Designing an antibody against a bacterial nucleotidyltransferase domain

This site asks an antibody to satisfy several kinds of chemistry at once. An N-terminal helix and a nearby strand mix hydrophobic side chains with charged ones, while a long loop exposes backbone groups that need hydrogen-bond partners once water is displaced. The target is a bacterial nucleotidyltransferase domain-containing protein, and the binder is an antibody Fv. All structures and binding effects here come from computation, so none is an experimental finding.

Target sequence: MVHRIVERFGPEKIILFGSHARGDAGPDSDVDLLVVMPVTGSKRDKMVEIGVALHDIPLPKDIIVTTPEDFEWRKEIVGTIERSAVQEGKVLYARTEYGAIHAPRSRVRAHSPSAA

Starting antibody: VH: EVQLQQSGPELVQPGASVKISCKTSGYTFTKFAIHWVKQSHGKSLEWIGGIRFDNGGTSYKQSFKDKATLTVDKSSSTAYMELNSLTSEDSAVYYCATTLSYYWGQGTLVTVSA VL: DILLTQSPAILSVSPGERVSFSCRASQSIELGLHWFQQRINGSPRLLIEYAFFRISGIPSRFSGSGSGTDFTLTINSVESEDIADYYCQQNFDLPLTFGSGTKLEIK

This is the structural model for those sequences.
């Protein structure tokens, strides 16, 4: 699933959120994915396009597309999918990391790294 | 359908260099990475490094920084790995793979003669 | 570097048995663990991505579980075609790393 989105659509980031990310998914729970990618047209058309590309996968799924610009400001806003994805999500893919989720040289150190 | 086609087997002498190609096809999008994996004598897999097609940016495992050089040619959709100063320890099968390792090349056997 | 420790090195089972492969990471890699099959003289074949997402075309007898540091690949009922080496690989951090593998043999 994730590999197909990456290979066909070239997203910048994919985040698992919702019940599967929280660990409380039931048998009927959707796999909720936030796909962060540039979109030159309709986000809805892109969401449909991705859904069609995944049609043969038997898992129930919910694919949401956001742009990198929208992701950065909406993740700070109460009630957005972007905020839910940051708070409870698990990053599955980030392009700038050569297929890695997290770069080994993260530039951001905790302000208080000794705070255990 | 994505396909990765690697160049054929190489038999080389110690101290020589070899350049392995990995031709990609079937991508509808050109902003992706290729990474390279070494497998010695049916042993475990070892990541060498990766290269982005969009900007040629590279990352290497530290042990391969002075051994391998990764390049891309966007116009031919081909990634390359050059191995220098070959020794018998470099004899292995070398694979190219897509960003998330779903698509793999067929492997290129490099044999460094004693 | 994130070390992946696979155990055991060799599993020897009879057809139809349930078998499990263990992979342990030296630090949390969340869901960034992937399982590969490699038959003799073959390229690695991705079975499971992100700990539990089975790849399309992989038989349903294969499943994955775990998160963080402890991961398991399970074959519910082993078939003769499953004779292969099995590797885990993490993509949480660079450098990408593989486990040393577990060889599955049929008695």
């Amino acid at each position: 699933m994730v590999h197909r989105i990456v290979e066909r659509f070239g997203p910048e980031k994919i985040i698992l959120f919702g019940s599967h990310a929280r660990g409380d998914a039931g048998p009927d729970s959707d796999v909720d994915l936030l796909v962060v990618m540039p979109v030159t047209g309709s986000k809805r058309d892109k969401m449909v396009e991705i859904g069609v590309a995944l049609h043969d996968i038997p898992l129930p799924k919910d694919i949401i597309v956001t742009t990198p610009e929208d992701f950065e400001w909406r993740k700070e806003i109460v009630g957005t999918i972007e905020r839910s994805a940051v708070q409870e999500g698990k990053v599955l893919y980030a392009r700038t990391e050569y297929g890695a989720i997290h770069a080994p040289r993260s530039r951001v150190r905790a302000h208080s790294p000794s705070a255990a | 359908e994505v396909q990765l086609q690697q160049s054929g087997p190489e038999l080389v002498q110690p101290g020589a260099s070899v350049k392995i190609s990995c031709k990609t096809s079937g991508y509808t999008f050109t902003k992706f990475a290729i990474h390279w994996v070494k497998q010695s004598h049916g042993k475990s897999l070892e990541w060498i490094g990766g290269i982005r097609f969009d900007n040629g940016g590279t990352s290497y495992k530290q042990s391969f920084k002075d051994k391998a050089t990764l390049t891309v040619d966007k116009s031919s959709s081909t990634a390359y790995m050059e191995l220098n100063s070959l020794t018998s320890e470099d004899s292995a099968v070398y694979y190219c793979a897509t960003t998330l390792s779903y698509y793999w090349g067929q492997g290129t056997l490099v044999t460094v003669s004693a | 570097d994130i070390l992946l420790t696979q155990s055991p090195a060799i599993l020897s089972v009879s057809p139809g048995e349930r078998v499990s492969f263990s992979c342990r990471a030296s630090q949390s890699i969340e869901l960034g663990l992937h399982w590969f099959q490699q038959r003799i003289n073959g390229s690695p074949r991705l079975l499971i991505e992100y700990a539990f997402f089975r790849i399309s075309g992989i038989p349903s007898r294969f499943s994955g579980s775990g998160s963080g540091t402890d991961f398991t690949l399970t074959i519910n009922s082993v078939e003769s075609e499953d004779i292969a080496d099995y590797y885990c690989q993490q993509n949480f951090d660079l450098p990408l790393t593989f486990g040393s593998g577990t060889k599955l043999e049929i008695k």

Numbering is sequential along each chain. Antibody residues are labelled heavy-chain or light-chain, and unlabelled residues belong to the target. Each mutant is built on the running best and compared with it.

Mutant 1. Heavy-chain F29Y/L100R/Y102F is combined with light-chain D93R. Heavy-chain Phe29 lies against Phe9 and Gly10, heavy-chain Leu100 in CDR-H3 against Val2, His3, Val6 and Tyr93, and heavy-chain Tyr102 against His3. Light-chain Asp93 grazes the loop around His102. Predicted binding trails that of the starting design by a wide margin. No reliable complex emerges. Forcing arginine into the leucine's largely hydrophobic seat is a plausible cause, though the changes cannot be separated.

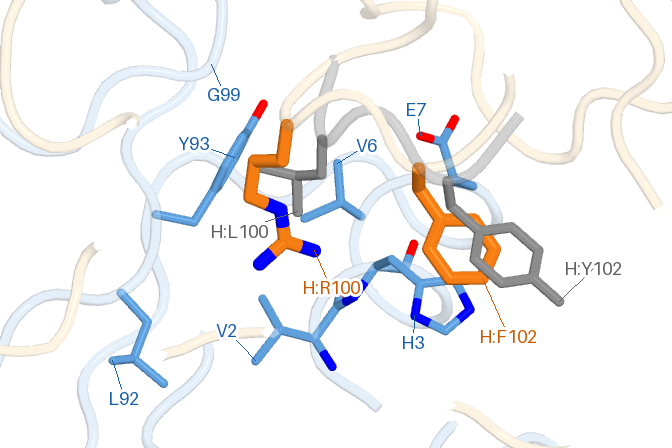
Heavy-chain L100R/Y102F is overlaid on the earlier pose near Val2, His3, Val6 and Tyr93, with old side chains gray, new ones orange and target residues blue. Dashes in these pictures mark polar contacts in a single prediction; the discussion ignores those that don't recur across predictions.

Mutant 2. Light-chain F92W enlarges a CDR-L3 ring that rests on Ile101 and His102, at a position whose backbone hydrogen-bonds to that of His102. The computed strength of binding grows. Tryptophan keeps these contacts and extends the backbone pairing to Ile101, while light-chain Asp93 gains a salt bridge to Arg107. The broader ring probably seats the two loops together more snugly. This becomes the running best.

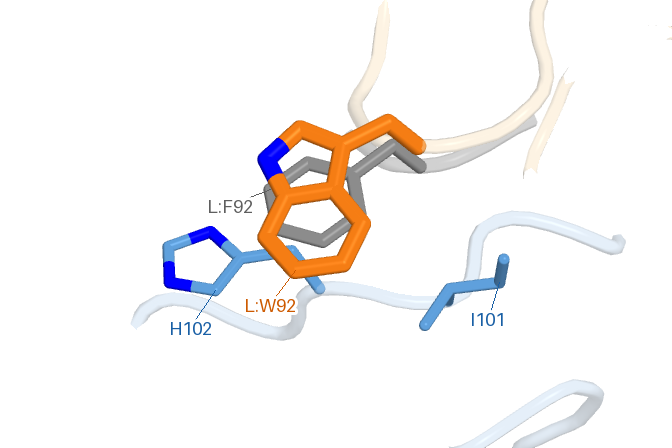
Light-chain F92W is shown with Ile101 and His102.

Mutant 3. Light-chain L96D replaces a CDR-L3 leucine that has no persistent contact with the target. The mutant's predicted affinity is much lower. Aspartate finds no partner either, the pose shifts, and heavy-chain His35, Gly57 and Thr58 lose their hydrogen bonds to Tyr98. An unpaired charge near the junction of the two antibody chains probably disturbs the surface that receives this loop.

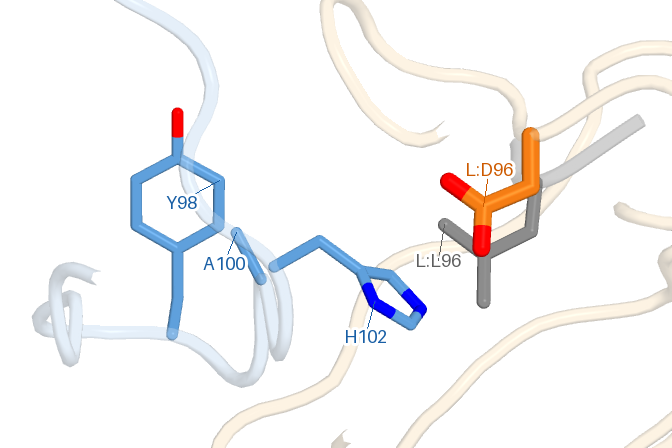
Light-chain L96D is shown with Tyr98, Ala100 and His102.

Mutant 4. Heavy-chain K31R/R52W comes with light-chain D93E/L96Y. Heavy-chain Lys31 and light-chain Leu96 make no steady contact here, heavy-chain Arg52 touches Tyr98 but sits near the like charge of Arg95, and light-chain Asp93 pairs with Arg107. The mutant is predicted to bind more strongly. Heavy-chain Arg31 bonds to the Gly10 backbone and forms a salt bridge with Glu12, although it too lies near Arg95. Heavy-chain Trp52 covers Arg95 and Tyr98. Light-chain Tyr96 hydrogen-bonds to the backbone of Tyr98 and Ala100, and light-chain Glu93 trades the salt bridge for contact with Pro104. Engaging idle positions may explain the gain, but no single change can claim it. All four are carried forward.

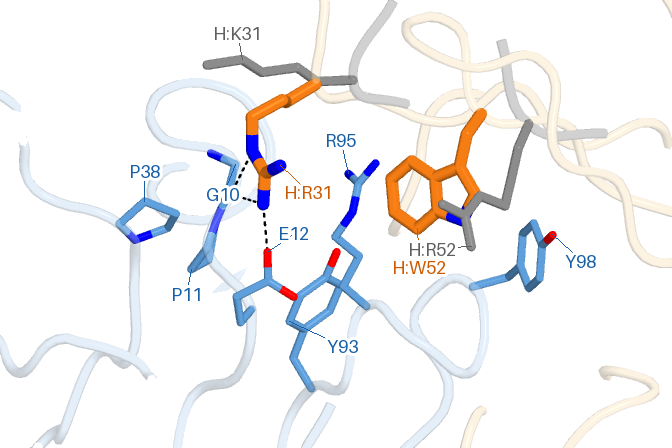
Heavy-chain K31R/R52W is shown with Gly10, Glu12, Arg95 and Tyr98.

Mutant 5. Heavy-chain Y102L accompanies light-chain G32D/Y50F/S56Y. Heavy-chain Tyr102 touches His3, and light-chain Tyr50 in CDR-L2 contacts Val2 and Leu92 while bonding to the Leu92 backbone. Light-chain Gly32 only skims Ile101, as light-chain Ser56 does Arg4 and Asp56. Modelled binding falls far behind that of the running best. Light-chain Asp32 gains a salt bridge to Lys90, but light-chain Phe50 lacks the backbone bond and heavy-chain His35 releases Tyr98. The new ion pair apparently cannot make up for such losses.

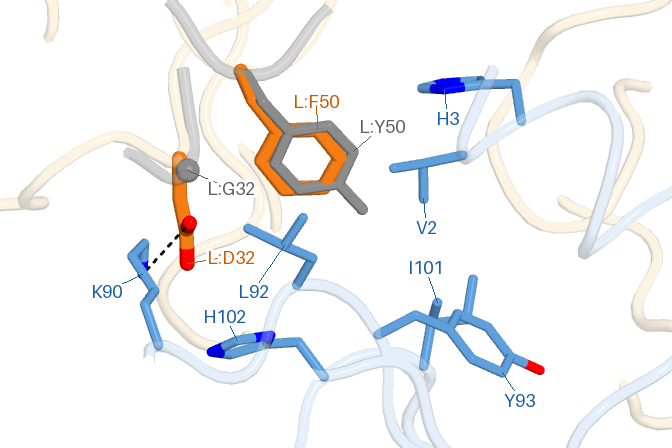
Light-chain G32D/Y50F is shown with Val2, Lys90, Leu92 and Ile101.

Mutant 6. Heavy-chain R31Y and light-chain W92E replace the arginine that holds Gly10 and Glu12 and the tryptophan that lies along Ile101 and His102. The predicted strength of binding shrinks sharply. Heavy-chain Tyr31 merely touches Gly10. Light-chain Glu92 forms salt bridges with Lys90 and Arg105, but the backbone pairing disappears and the pose moves. Exposed salt bridges are probably poor substitutes for a close fit to the loop, although either change could be responsible.

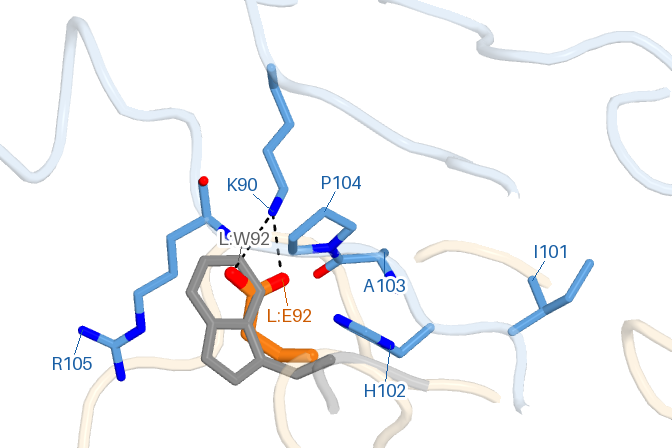
Light-chain W92E is shown with Lys90, Ile101, His102 and Arg105.

Mutant 7. Heavy-chain T58A trims a CDR-H2 residue whose backbone hydrogen-bonds to Tyr98. Computed affinity is about the same. Alanine keeps the bond, which suggests that the threonine side chain contributes little. The running best is unchanged.

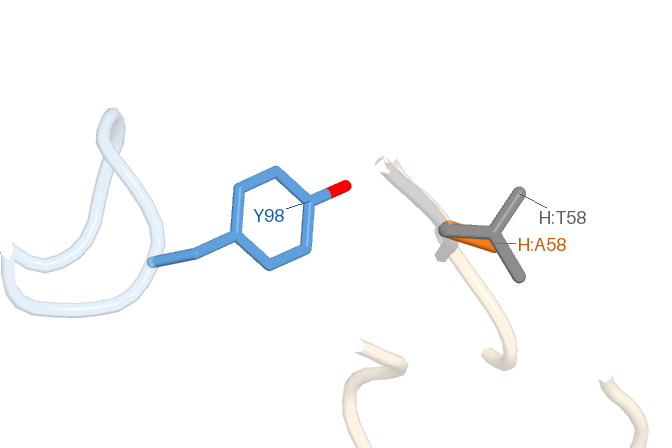
Heavy-chain T58A is shown with Tyr98.

Mutant 8. Light-chain Y50F/F53P alters the tyrosine bonded to the Leu92 backbone and a phenylalanine that contacts Met1, Val31 and Leu59. The mutant is expected to bind far less strongly. Light-chain Phe50 touches Leu92 and Ile101 without the hydrogen bond, and light-chain Pro53 makes no lasting contact. Losing a polar anchor and uncovering a hydrophobic patch could each be costly, and proline may also distort CDR-L2.

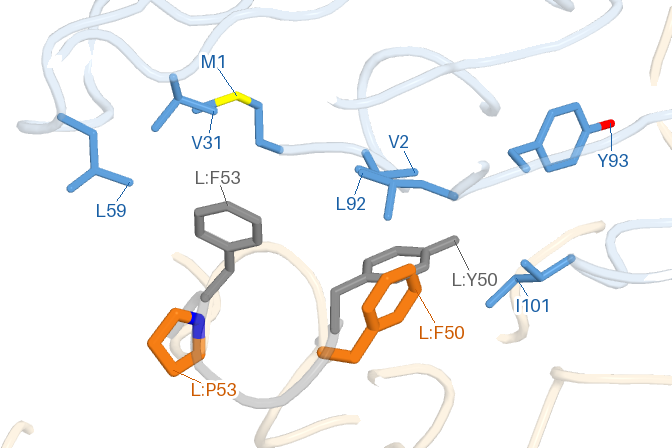
Light-chain Y50F/F53P is shown with Met1, Val2, Val31, Leu59 and Leu92.

Mutant 9. Heavy-chain F29N/T58A revisits the threonine beside Tyr98 and replaces the CDR-H1 phenylalanine lying along Glu7, Arg8, Phe9 and Gly10. Predicted binding surpasses that of the running best. Heavy-chain Asn29 hydrogen-bonds to the backbone of Glu7 and Arg8, although heavy-chain Tyr27 loses its bond to Glu7. Since heavy-chain T58A alone is neutral, the asparagine likely deserves the credit: its amide suits the free carbonyls at the end of a helix. Both changes are kept.

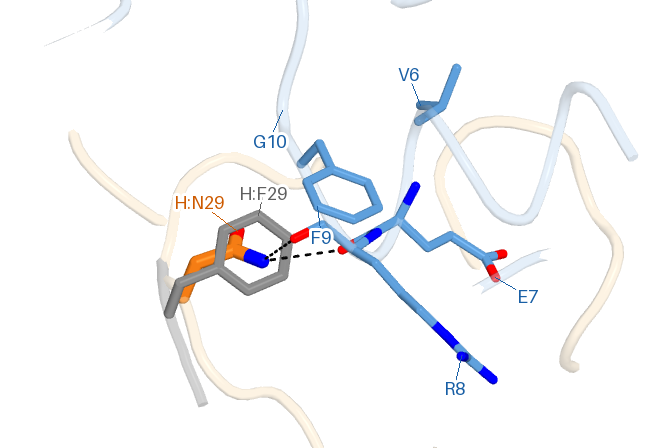
Heavy-chain F29N is shown with Glu7, Arg8, Phe9 and Gly10.

Mutant 10. Heavy-chain G50Y/W52L/D54Q/S59L remodels CDR-H2. Heavy-chain Gly50 brushes Tyr98, heavy-chain Ser59 rests against it, heavy-chain Trp52 spans it and Arg95, and heavy-chain Asp54 forms a salt bridge with Arg95. The modelled strength of binding drops steeply. No pose can be trusted, so the cause is uncertain, but added bulk may crowd Tyr98 while Arg95 loses its countercharge.

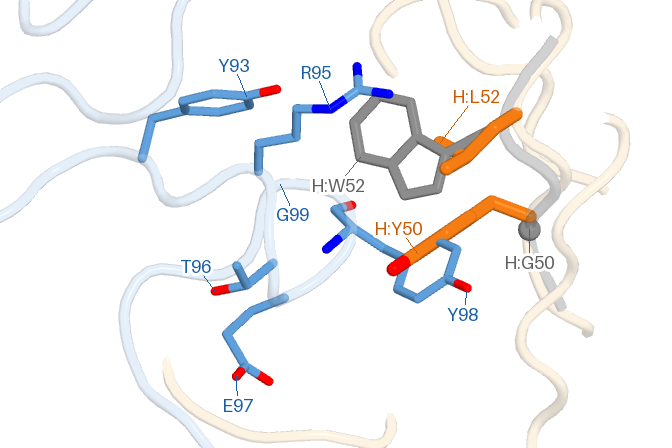
Heavy-chain G50Y/W52L is overlaid on the earlier pose near Arg95 and Tyr98.

Mutant 11. Heavy-chain H35Y joins light-chain F52H/I55H/N91F. Heavy-chain His35 bonds to the Tyr98 backbone, light-chain Phe52 grazes His20, and light-chain Ile55 touches His3. Light-chain Asn91 bonds to the Gly99 backbone and both contacts and pairs backbones with Ile101. Predicted affinity is far lower. The His3 and Tyr98 contacts survive, but light-chain Phe91 retains only the backbone pairing, and CDR-H3 loses contacts with Val2, Glu7 and Tyr93. A ring may fit poorly where the small amide sits, though that change is not tested alone.

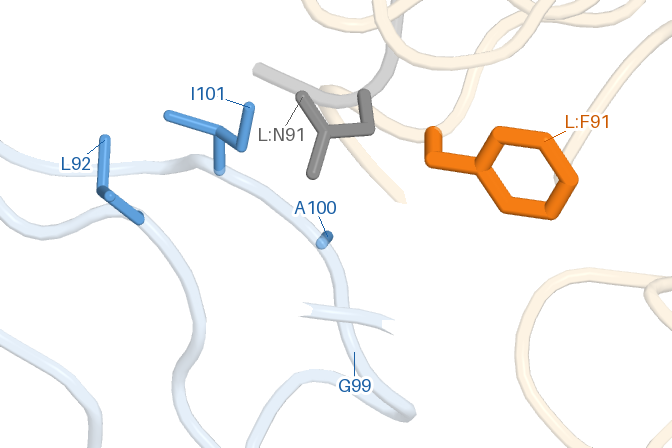
Light-chain N91F is shown with Gly99, Ala100 and Ile101.

Mutant 12. Light-chain E49W replaces a framework glutamate that hydrogen-bonds to the backbone of Met1, Val2 and His3, and to the His3 side chain. The mutant is predicted to bind much less strongly. Tryptophan touches Val2 and Leu92 but makes none of those bonds, and the pose shifts, loosening CDR-H1 contacts too. The carboxylate probably caps the exposed amide NH groups at the start of the helix, which an indole cannot do.

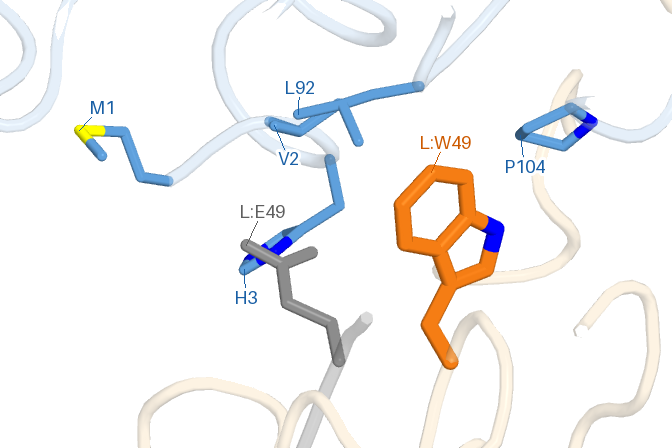
Light-chain E49W is shown with Met1, Val2, His3 and Leu92.

Mutant 13. Heavy-chain G57S/L100Q/Y102V is paired with light-chain L94Y. Heavy-chain Gly57 bonds to Tyr98 through its backbone, heavy-chain Leu100 nestles among Val2, His3, Val6, Tyr93 and Gly99, and heavy-chain Tyr102 touches His3. Light-chain Leu94 meets Tyr98 and Ala100. Computed binding trails that of the running best. Heavy-chain Ser57 and Gln100 add hydrogen bonds, but the glutamine loses Val2 and Gly99, light-chain Tyr94 loses Ala100, and heavy-chain His35 lets go of Tyr98. The lost packing may outweigh the polar gains.

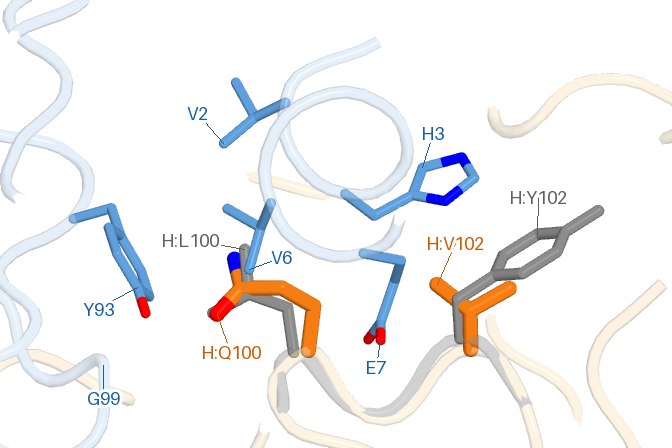
Heavy-chain L100Q/Y102V is shown with Val2, His3, Val6, Glu7 and Tyr93.

Mutant 14. Heavy-chain W52D/D54Q comes with light-chain E30W/W92N. The heavy-chain pair holds Arg95 and Tyr98, light-chain Glu30 is in marginal contact with Lys90, and light-chain Trp92 lines Ile101 and His102. The expected strength of binding shrinks greatly. The model finds no convincing arrangement. Swapping both tryptophans for small polar residues plausibly removes support from both ends of the target loop.

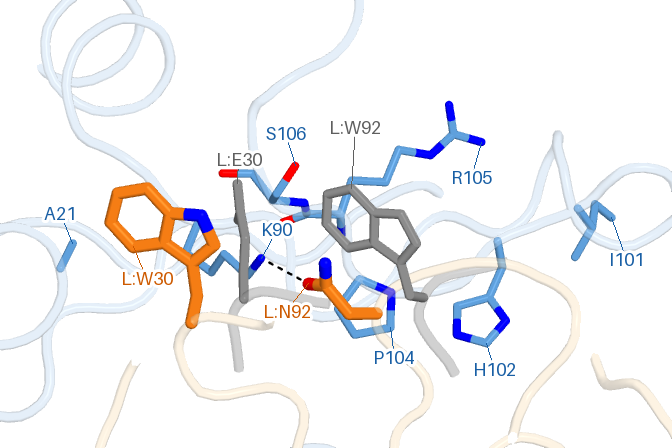
Light-chain E30W/W92N is overlaid on the earlier pose near Lys90, Ile101 and His102.

Mutant 15. Heavy-chain Y102S and light-chain Y50K remove two tyrosines, the first against His3 and the second against Val2 and Leu92. Predicted affinity is lower. Both replacements keep those contacts, and the lysine even preserves the bond to the Leu92 backbone. Elsewhere, contacts with Glu7 and Ile101 rearrange. The contacts do not clearly explain the decline, though the rings may cover their partners better.

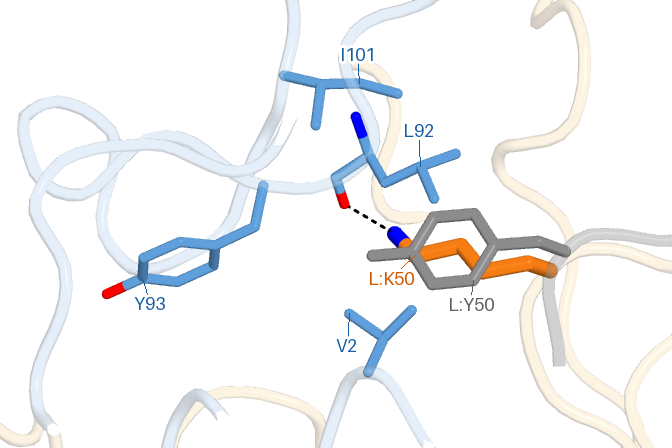
Light-chain Y50K is shown with Val2, Leu92, Tyr93 and Ile101.

Mutant 16. Heavy-chain A58I and light-chain S56K change the alanine whose backbone bonds to Tyr98 and the serine at the fringe near Arg4 and Asp56. The mutant is modelled to bind about as strongly. Isoleucine keeps the bond and lysine reaches the Asp56 backbone, while heavy-chain Gly57 loses its bond to Tyr98. These effects may be small or may cancel, and neither change is retained.

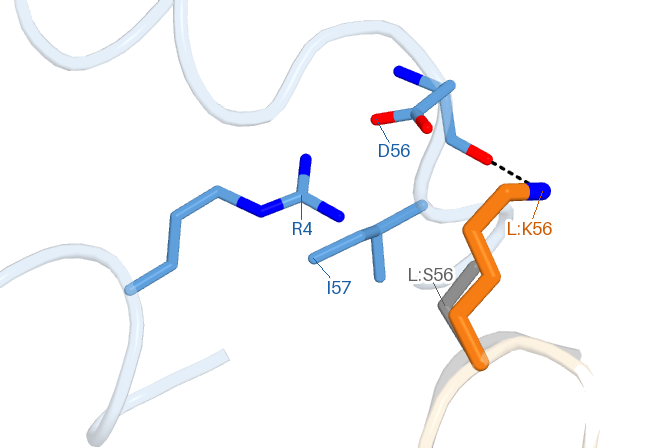
Light-chain S56K is shown with Arg4, Asp56 and Ile57.

Mutant 17. Heavy-chain W52Y/A58F/T99L accompanies light-chain Y96I. Heavy-chain Trp52 and Ala58 flank Tyr98, heavy-chain Thr99 touches Val6 and Tyr93, and light-chain Tyr96 bonds to the backbone of Tyr98 and Ala100. Predicted binding falls short of that of the running best. Heavy-chain Tyr52 adds bonds to Tyr93 and the Arg95 backbone, and heavy-chain Leu99 turns to Tyr98 and Gly99. However, light-chain Ile96 and heavy-chain His35, Gly57 and Phe58 no longer hydrogen-bond to Tyr98. That loosened grip is the likeliest explanation.

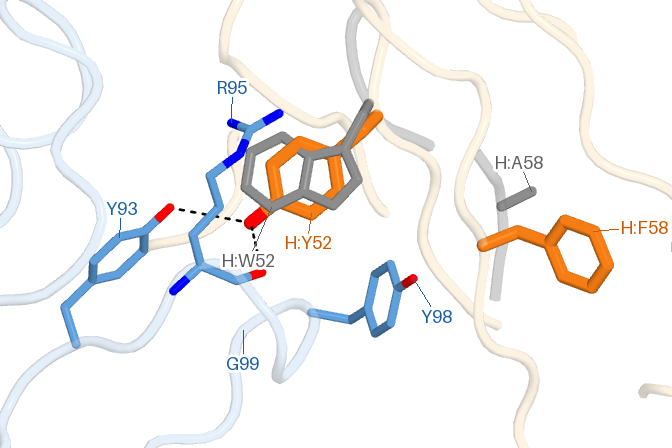
Heavy-chain W52Y/A58F is shown with Tyr93, Arg95, Tyr98 and Gly99.

Mutant 18. Heavy-chain G57R adds a long, charged side chain to a position whose backbone bonds to Tyr98. The computed strength of binding stays about level. That bond persists, although the one from heavy-chain Ala58 goes. The arginine side chain finds no partner and probably points into solvent. The change is not kept.

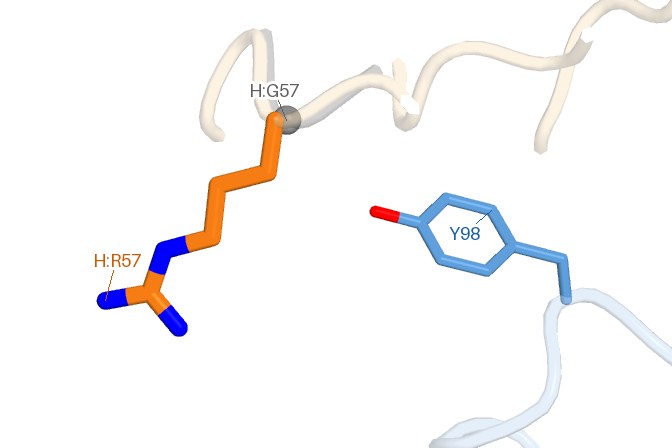
Heavy-chain G57R is shown with Tyr98.

The best design overall is mutant 9, carrying heavy-chain F29N/K31R/R52W/T58A and light-chain F92W/D93E/L96Y. It is predicted to bind far better than the starting antibody, with moderate confidence in the modelled interface.

Final antibody: VH: EVQLQQSGPELVQPGASVKISCKTSGYTNTRFAIHWVKQSHGKSLEWIGGIWFDNGGASYKQSFKDKATLTVDKSSSTAYMELNSLTSEDSAVYYCATTLSYYWGQGTLVTVSA VL: DILLTQSPAILSVSPGERVSFSCRASQSIELGLHWFQQRINGSPRLLIEYAFFRISGIPSRFSGSGSGTDFTLTINSVESEDIADYYCQQNWELPYTFGSGTKLEIK

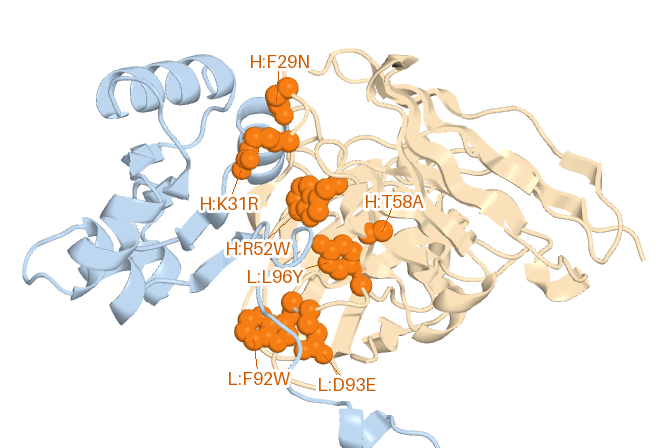
The final complex is shown with the target pale blue, the antibody pale orange and the side chains that differ from the start as orange spheres.

The predictions favor an antibody that satisfies the target's exposed backbone. At the helix, that means a carboxylate at light-chain 49 for the N-terminal end and a small amide at heavy-chain 29 for the C-terminal end. Along the loop from Arg95 to His102, they favor tryptophan at light-chain 92. With less certainty, because these residues change only alongside others, they also favor heavy-chain His35, Trp52 and Asp54 and light-chain Asn91 and Tyr96. The same caution applies to heavy-chain Arg31 facing Glu12, and to the nonpolar cover from heavy-chain Leu100 and light-chain Tyr50 and Phe53.

Heavy-chain 57 and 58 work through their backbones and tolerate some variety. The predictions argue against an unpaired acid at light-chain 96, a bulky ring in place of the helix-capping glutamate, and combinations that gain salt bridges or scattered hydrogen bonds while giving up close packing and the hold on Tyr98.